# Reading a Nanobody Interface, One Mutant at a Time: A GFA Family Protein from Sphingobium

## The sequences and the site

The target is a GFA family protein from Sphingobium; the sequence shown may be only one domain of it.

Target sequence: MAHGAGCLCGQVRISIDAEPMAARMCWCRLCQYLGGGSGTVNVCFPSDKVTTTGEVHWHASVADSGNAMRRGFCPECGTPLFSLAESRPHLTFIRAGALDDPDLLGPQAVIWTDAAPGWAHLDPELPHYPAQIPPVA

The binder is a nanobody, a single antibody domain of 119 residues, numbered sequentially along the chain shown.

Starting binder sequence: EVQLVESGGGVVQPGGSLRLSCAASGSISSFNMMAWYRQAPGKQRELVALIISSGSTKSADSVKGRFTISRVNAKDTVYLQMNSLRPEDTALYYCYMWQLTYSGGKEYWGQGTLVTVSS

Co-folded model of the target and the binder:
Amino acid sequence: MAHGAGCLCGQVRISIDAEPMAARMCWCRLCQYLGGGSGTVNVCFPSDKVTTTGEVHWHASVADSGNAMRRGFCPECGTPLFSLAESRPHLTFIRAGALDDPDLLGPQAVIWTDAAPGWAHLDPELPHYPAQIPPVA
Amino acid sequence: EVQLVESGGGVVQPGGSLRLSCAASGSISSFNMMAWYRQAPGKQRELVALIISSGSTKSADSVKGRFTISRVNAKDTVYLQMNSLRPEDTALYYCYMWQLTYSGGKEYWGQGTLVTVSS
């Protein structure tokens, strides 16, 4: 069954013909810039099952881990959509907030908790990791 | 549940024009985005043009300058004006709408209308 995702204005639509592989909440400082007072929740899918229409703009950066990253967003409305590590092109992370069904898969861990501000509420029922954890397969 | 019904397809000579219509069974003013897609035999469905609630539009490069999407909210109808038609525009054309509700996003597809461009 295909899952849907996209931006707030609708000009980017994403179709995913796979079940999610993993989901994580990240509190690194880069994710905080995207989260608007939060980190980001990122849901992992096989890249070859993800089809995108509309215009996506990409910001290239180097993660604290040293990995080259591309972060995709809608240029019309600004919605964050994608996070891609260039070292792992077979995996596509989609921001959970862009999913048509927000309950598709919730975060299974909270990472970069050492970077979270003191007021952040970190779900105590989830494993917490102070920094980066091993990549999804 | 909103239903979408396309009309206006047909056979036309190269260089000709057609206007496609998509009638919605409910108010289109509540939708975030409306679009036309097309699918030629043996090919994947591709975006042709979209319009968002602000009135801003985008079109595929292959149809820029030739096709124009528009809407009339009072008629709950979206249009595709197709000018300077070429044989490669031959496809089944689908109306599409997307709506964000408080509980999530919903997609709506029409059944399609056939456009054939041949001499």
């Amino acid at each position: 069954m295909a899952h849907g995702a996209g931006c707030l204005c609708g000009q980017v639509r994403i179709s995913i013909d796979a079940e999610p592989m993993a989901a994580r909440m990240c509190w690194c400082r880069l994710c905080q810039y995207l989260g608007g007072g939060s980190g980001t929740v990122n849901v992992c899918f096989p890249s070859d099952k993800v089809t995108t229409t509309g215009e996506v703009h990409w910001h290239a950066s180097v993660a604290d881990s040293g990995n080259a990253m591309r972060r995709g967003f809608c240029p019309e409305c600004g919605t964050p959509l994608f996070s891609l590590a260039e070292s792992r092109p077979h995996l596509t992370f989609i921001r959970a907030g862009a999913l048509d069904d927000p309950d598709l898969l919730g975060p299974q861990a909270v990472i970069w908790t050492d970077a979270a501000p003191g007021w952040a509420h970190l779900d105590p029922e989830l494993p917490h990791y102070p920094a980066q954890i091993p990549p999804v397969a | 549940e909103v239903q979408l019904v396309e009309s206006g397809g047909g056979v036309v000579q190269p260089g000709g024009s057609l206007r496609l219509s998509c009638a919605a069974s409910g108010s289109i003013s509540s939708f975030n985005m409306m679009a036309w897609y097309r699918q030629a035999p043996g090919k994947q469905r591709e975006l042709v043009a979209l319009i968002i609630s602000s009135g801003s539009t985008k079109s595929a490069d292959s149809v820029k300058g030739r096709f124009t999407i528009s809407r009339v909210n009072a008629k709950d109808t979206v249009y595709l004006q197709m000018n300077s038609l070429r044989p490669e525009d031959t496809a089944l054309y689908y109306c599409y709408m997307w709506q964000l509700t408080y509980s999530g996003g919903k997609e709506y597809w029409g059944q399609g209308t056939l456009v054939t461009v041949s001499s």

Every contact and every outcome below is a structure prediction model's reading of the interface; none of it was measured in a laboratory.

The target's site mixes several kinds of surface. Its loops supply C7, L8, C9, G10 and Q11, along with four acidic residues: E55, E76, D100 and D101. Its strands add H3, G4, T53 and R13, a lone positive charge among the acids.

In the starting model, the binder's CDR1 places N32 at L8 and M33 against G10 and R13. From CDR2, L50 and I52 cover Q11, with I52 also reaching C9, while K58 pairs with E55. In CDR3, Y96 and W98 both lie against R13, E107 forms a salt bridge with it, and the backbone of G105 hydrogen-bonds to the backbone of D100. The framework residues Y37 and L47 meet T53.

Each mutant below is compared with the working design, meaning the best design so far. Try to guess each result from the mutations before reading on.

## 1. N to K at position 32, S to D at position 56

As a variant of the working design, the mutant with N to K at position 32 in CDR1 and S to D at position 56 in CDR2 is a stronger predicted binder of the target. Both mutations are carried forward.

The contacts do not explain this. The N32 side chain hydrogen-bonds to the backbone of the target's L8, whereas K32 only grazes L8 and C9. S56 lies at the edge of contact with the target's E76, and D56 places a second negative charge near that acid. On paper both changes look like losses, and because they arrive together, neither can be credited.

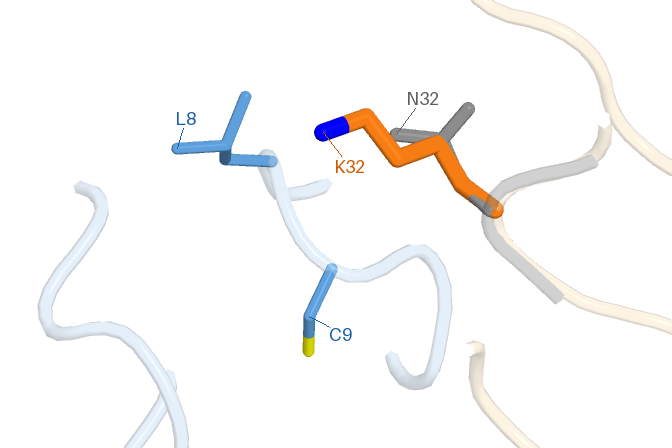
Close-up of N to K at position 32, with the old side chain in gray, the new one in orange and the target's L8 and C9 in blue. Dashes in these pictures mark polar contacts in a single prediction; the text follows the consensus of the predictions, so the two can differ.

## 2. K to W at position 32, G to R at position 105

Predicted binding verdict, K to W at position 32 and G to R at position 105 in the binder: much worse. The working design keeps K32 and G105.

K32 has only light contact with L8 and C9, while G105, in CDR3, holds the backbone-to-backbone hydrogen bond with the target's D100. For the mutant, the model finds no placement it trusts, so no new contacts can be read. Both new side chains are much bulkier than the ones they replace, and one or both may simply not fit, but the pair cannot be separated.

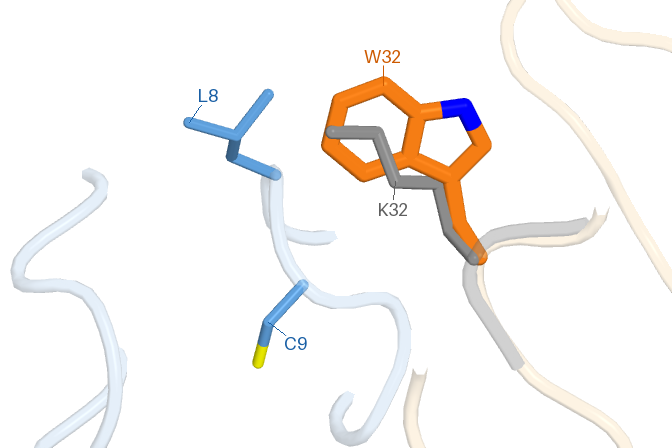
Close-up of K to W at position 32, laid onto the earlier design's pose, with the target's L8 and C9.

## 3. K to Y at position 58, S to Y at position 103

Introduced into this binder, K to Y at position 58 and S to Y at position 103 are together a large predicted setback for binding. Neither is kept.

In CDR2, K58 lies against the target's Q11 and forms a salt bridge with E55. Y58 still covers Q11 and gains a hydrogen bond to E76, but it has no positive charge to offer E55, which probably contributes to the loss. In CDR3, position 103 stays on the fringe of D100 and P102 with either residue. Its share of the result remains unknown.

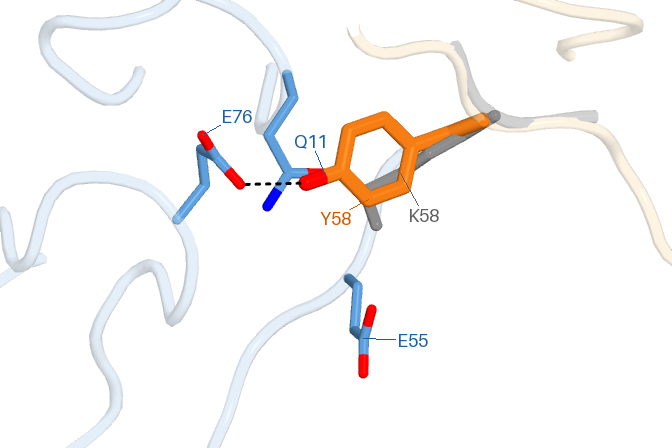
Close-up of K to Y at position 58, with the target's Q11, E55 and E76.

## 4. Y to K at position 96, E to G at position 107

Once Y to K at position 96 and E to G at position 107 are made, the binder is expected to grip the target far more loosely than the working design does. Both are dropped.

These CDR3 residues share a neighbor, the target's R13. Y96 hydrogen-bonds to it, and E107 packs against it and forms a salt bridge with it, while also sitting near the like-charged D100. The mutant has no reliable predicted placement. One likely problem is that K96 would bring a positive charge toward R13, which is already positive. Glycine, meanwhile, has no side chain to replace what E107 does, and the two effects cannot be told apart.

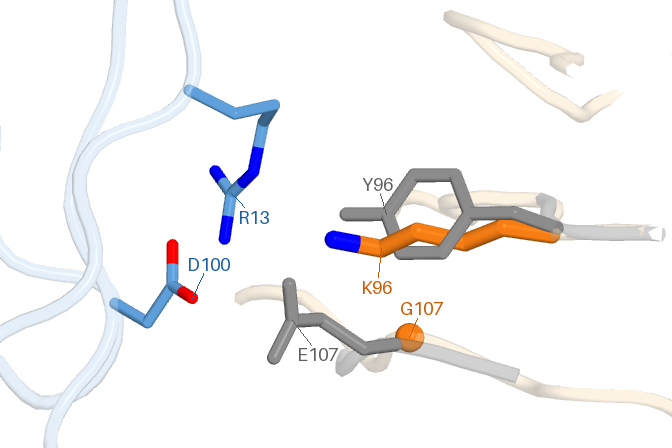
Close-up of Y to K at position 96 and E to G at position 107, laid onto the earlier design's pose, with the target's R13 and D100.

## 5. S to H at position 103, G to H at position 104

As a variant of the working design, the mutant with S to H at position 103 and G to H at position 104 is a stronger predicted binder of the target. Both histidines join the working design.

They sit side by side in CDR3, facing the target's D100, D101 and P102. H103 makes the same slight contact with D100 and P102 that S103 did. The visible change is at position 104, where glycine only brushed D100 and P102, and histidine now packs against D101. A larger, polar ring that can carry positive charge plausibly suits this acidic patch, though the pair was tested only as a pair.

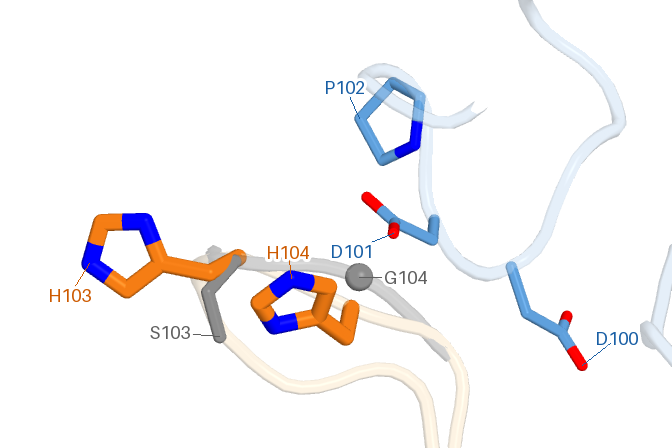
Close-up of G to H at position 104 and S to H at position 103, with the target's D100, D101 and P102.

## 6. K to R at position 58

Predicted binding verdict, K to R at position 58 in the binder: steady. The working design keeps K58.

On contacts alone, arginine looks richer. K58 covers the target's Q11 and pairs with E55. R58 covers Q11 and E55, hydrogen-bonds to Q11, and forms salt bridges with both E55 and E76. Yet the additions bring no predicted gain. The likely lesson is that both residues supply the positive charge this acidic corner favors, and that a longer list of contacts need not mean tighter binding.

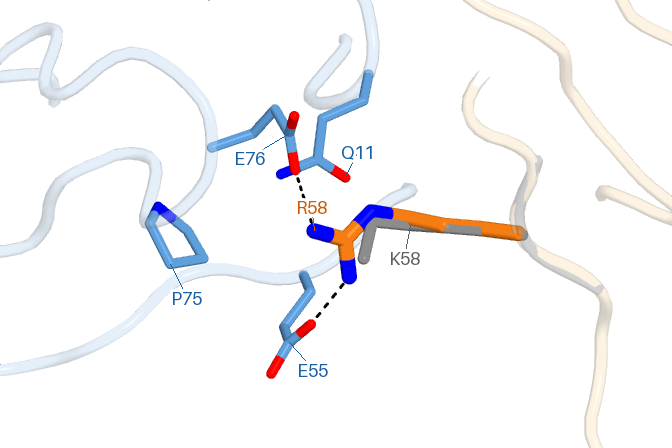
Close-up of K to R at position 58, with the target's Q11, E55, P75 and E76.

## 7. K to P at position 32, L to M at position 50

Introduced into this binder, K to P at position 32 and L to M at position 50 are together a predicted setback for binding. Neither is adopted.

The new residues do make contact: P32 rests on the target's C9, and M50 covers Q11 just as L50 did. The losses lie elsewhere. Y37 gives up its hydrogen bond to T53, I52 loses C9, and Y96 no longer packs against R13. The two mutations seem to disturb their surroundings more than their own contacts, but which one is responsible is unclear.

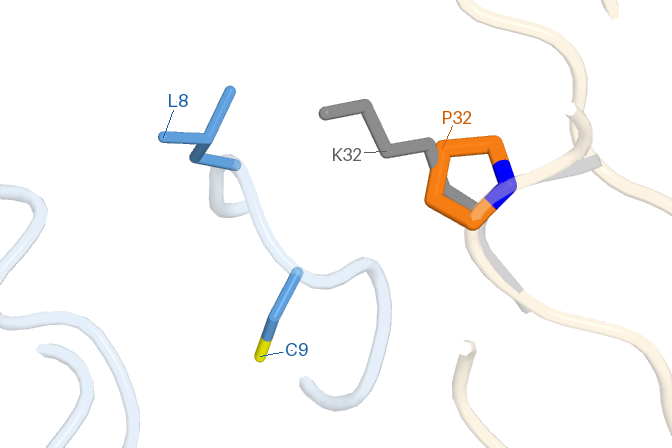
Close-up of K to P at position 32, with the target's L8 and C9.

## 8. L to I at position 50

Once L to I at position 50 is made, the binder is predicted to grip the target more loosely than the working design does. L50 stays.

This is a gentle swap in CDR2, between two nonpolar side chains of equal size. Both pack on the target's Q11, so the direct contact survives. What disappears is the neighboring contact between K58 and Q11. The inference is that shape matters here as well as greasiness: isoleucine branches closer to the backbone than leucine does.

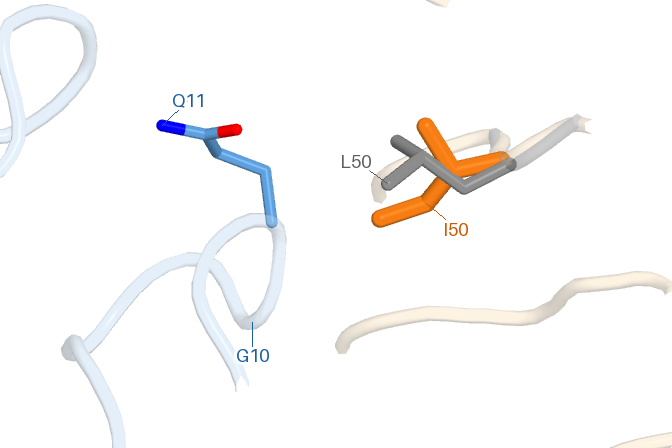
Close-up of L to I at position 50, with the target's G10 and Q11.

## 9. M to R at position 33

As a variant of the working design, the mutant with M to R at position 33 is a weaker predicted binder of the target. M33 is retained.

In CDR1, M33 packs on the target's G10 and R13. R33 keeps both contacts and adds hydrogen bonds to the backbone of G10 and Q11 and to T53. K32 also settles onto L8, while K58 loses its packing on Q11. The tally favors arginine but the prediction does not. A possible reason is charge, since R33 sets a second positive group beside R13.

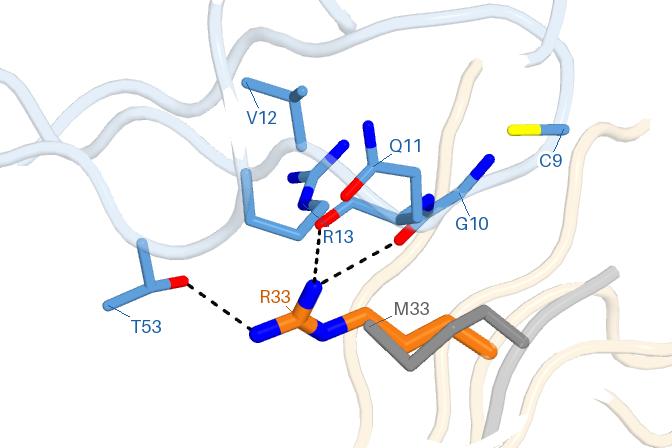
Close-up of M to R at position 33, with the target's C9, G10, Q11, V12, R13 and T53.

## 10. E to W at position 107

Predicted binding verdict, E to W at position 107 in the binder: improved. W107 enters the working design.

E107 packs against the target's R13 and forms a salt bridge with it, but also sits near the like-charged D100. W107 gives up the salt bridge and instead covers H3, G4 and D100. Around it, K32 and W98 now pack on L8, and Y37 packs on T53. This mutation stands alone, so the predicted gain belongs to it. A broad aromatic surface apparently serves better here than a charge that attracts one neighbor and repels another.

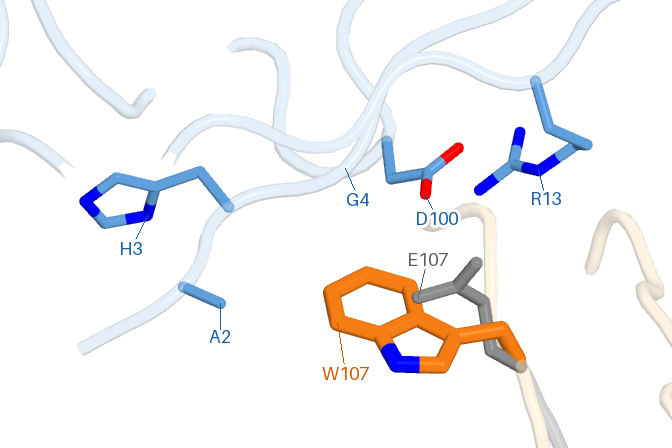
Close-up of E to W at position 107, with the target's A2, H3, G4, R13 and D100.

## 11. H to P at position 104

Introduced into this binder, H to P at position 104 is a large predicted setback for binding. The working design keeps H104.

H104 packs on the target's D101. With proline there, the model offers no dependable placement, so the new contacts are unknown. Proline is smaller and nonpolar, and cannot offer D101 the polar, potentially positive ring that histidine does, which may be part of the cause.

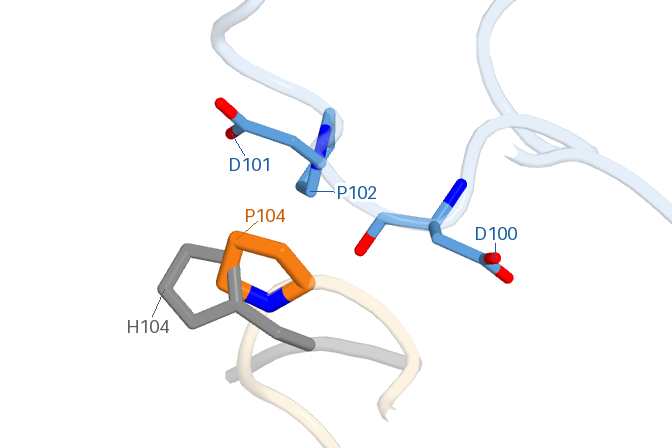
Close-up of H to P at position 104, laid onto the earlier design's pose, with the target's D100, D101 and P102.

## 12. W to D at position 98

Once W to D at position 98 is made, the binder is expected to grip the target far more loosely than the working design does. W98 stays.

This CDR3 tryptophan packs on the target's L8, G10 and R13 and hydrogen-bonds to D100. The mutant yields no trustworthy predicted interface. Aspartate is small and negatively charged, so it probably forfeits the broad aromatic contact while adding repulsion near D100.

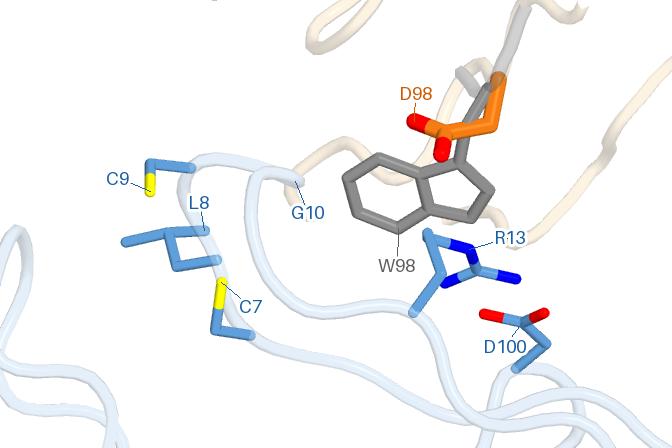
Close-up of W to D at position 98, laid onto the earlier design's pose, with the target's C7, L8, C9, G10, R13 and D100.

## 13. D to N at position 56, W to F at position 98

As a variant of the working design, the mutant with D to N at position 56 and W to F at position 98 is a much weaker predicted binder of the target. Both are discarded.

N56 would remove the negative charge near the target's E76, which sounds helpful. F98 would keep an aromatic ring, but a smaller one that cannot hydrogen-bond to D100 as W98 does. That shortfall may matter, though the interface is not confidently modelled and the two mutations are not separated.

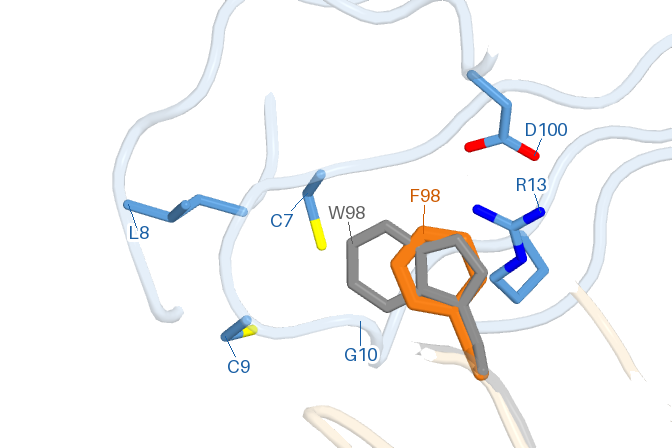
Close-up of W to F at position 98, laid onto the earlier design's pose, with the target's C7, L8, C9, G10, R13 and D100.

## 14. K to N at position 32, W to E at position 107

Predicted binding verdict, K to N at position 32 and W to E at position 107 in the binder: much worse. K32 and W107 remain.

Both mutations restore starting residues, and the old contacts return with them. The N32 side chain hydrogen-bonds to the backbone of the target's L8, and E107 regains its salt bridge with R13 beside the like-charged D100. Gone are W107's packing on H3, G4 and D100 and Y37's packing on T53. Mutant 10 isolated position 107 and favored tryptophan, so its loss likely accounts for part of the drop; the share due to N32 is unknown.

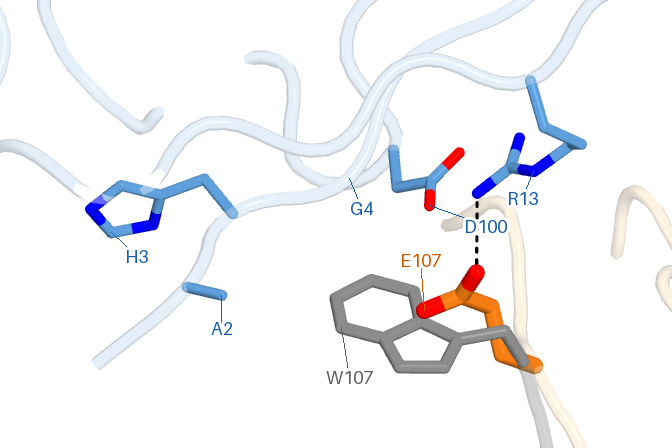
Close-up of W to E at position 107, with the target's A2, H3, G4, R13 and D100.

## 15. M to A at position 33, D to Y at position 56

Introduced into this binder, M to A at position 33 and D to Y at position 56 are together a large predicted setback for binding. The working design is unchanged.

M33 packs on the target's G10 and R13, and D56 sits near E76. No placement of the mutant is reliable enough to read. Alanine is much smaller than methionine and would probably leave G10 and R13 less well covered, but Y56 may be equally to blame.

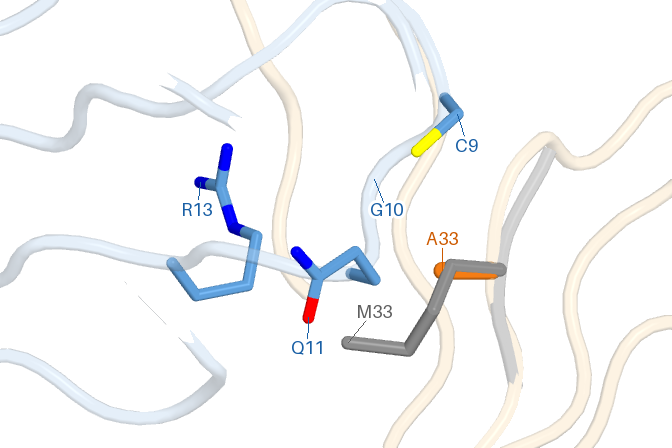
Close-up of M to A at position 33, laid onto the earlier design's pose, with the target's C9, G10, Q11 and R13.

## 16. L to V at position 50, L to K at position 100

Once L to V at position 50 and L to K at position 100 are made, the binder is predicted to grip the target far more loosely than the working design does. Both leucines stay.

L50 packs on the target's Q11, while L100, in CDR3, makes only marginal contact with L8. The model gives no clear picture of the mutant's interface. Valine is shorter than leucine and may cover Q11 less fully. How much K100 adds to the damage cannot be told.

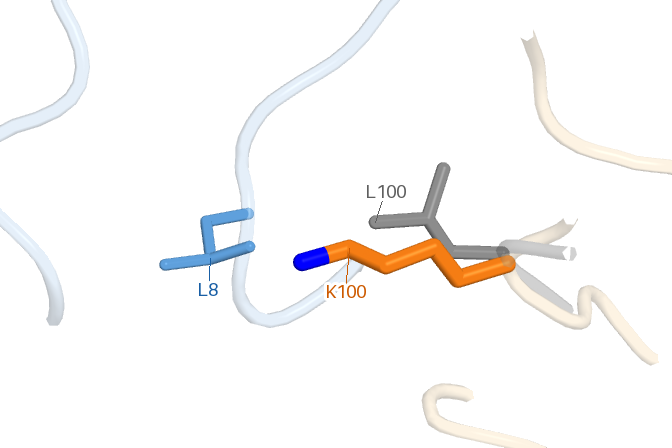
Close-up of L to K at position 100, laid onto the earlier design's pose, with the target's L8.

## 17. I to N at position 52

As a variant of the working design, the mutant with I to N at position 52 is a much weaker predicted binder of the target. I52 is kept.

In CDR2, I52 packs on the target's C9 and Q11. The mutant's interface cannot be modelled with confidence, but here a single mutation carries the whole effect. Replacing a nonpolar side chain with a polar one probably sacrifices the greasy contact at C9.

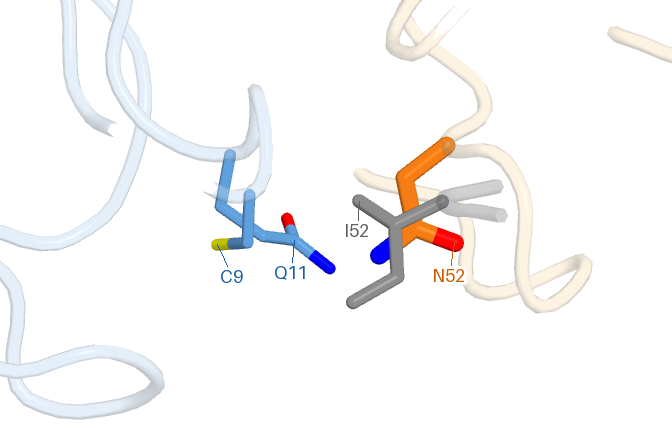
Close-up of I to N at position 52, with the target's C9 and Q11.

## The final design

The best design is the one that emerged from mutant 10. It differs from the start by K32, D56, H103, H104 and W107, and is predicted to bind far better than the starting nanobody.

Final binder sequence: EVQLVESGGGVVQPGGSLRLSCAASGSISSFKMMAWYRQAPGKQRELVALIISSGDTKSADSVKGRFTISRVNAKDTVYLQMNSLRPEDTALYYCYMWQLTYHHGKWYWGQGTLVTVSS

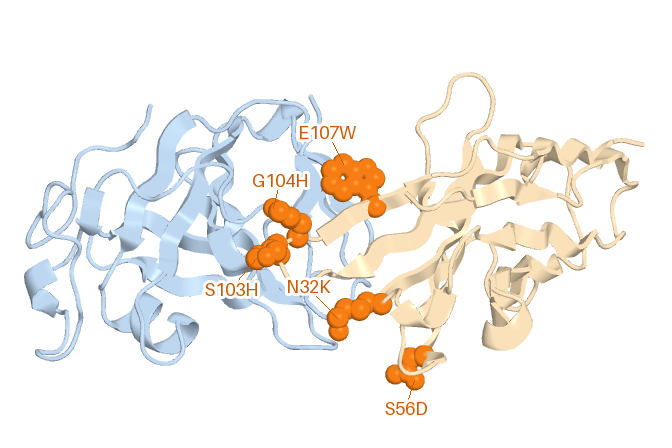
The whole final complex, with the target in pale blue, the binder in pale orange, and the side chains that differ from the start as orange spheres.

## What this target wants from a binder

The predictions favor large aromatic side chains in CDR3. W98 spans the target's L8, G10 and R13 and also reaches D100; aspartate there is strongly disfavored, and phenylalanine fared badly too, though alongside another mutation. At position 107, tryptophan over H3, G4 and D100 is preferred to a glutamate paired with R13. Y96 meets R13, and lysine looks unsuitable there, again on evidence from a double mutant.

The predictions favor a snug nonpolar floor from CDR1 and CDR2. I52 should stay nonpolar against C9 and Q11. L50 tolerates little: isoleucine alone weakens predicted binding, and methionine and valine appear only in pairs that also lose. M33 is preferred to arginine, and probably to alanine.

Acidic surface calls for matching charge. At position 58, lysine and arginine are predicted to serve equally well beside E55 and E76, while tyrosine sits in a losing pair. Near D101, histidine at position 104 is favored and proline strongly disfavored. G105, which meets D100 through its backbone, is best left alone, although arginine there was tested only with a second mutation.

Some lessons stay open. K32 and D56 arrived together in an improved mutant, yet their contacts do not show why. The things to avoid are clearer: extra positive charge beside R13, polar or undersized replacements in the nonpolar floor, and trust in contact counts alone, since R33 and R58 both gained contacts without any predicted gain in binding.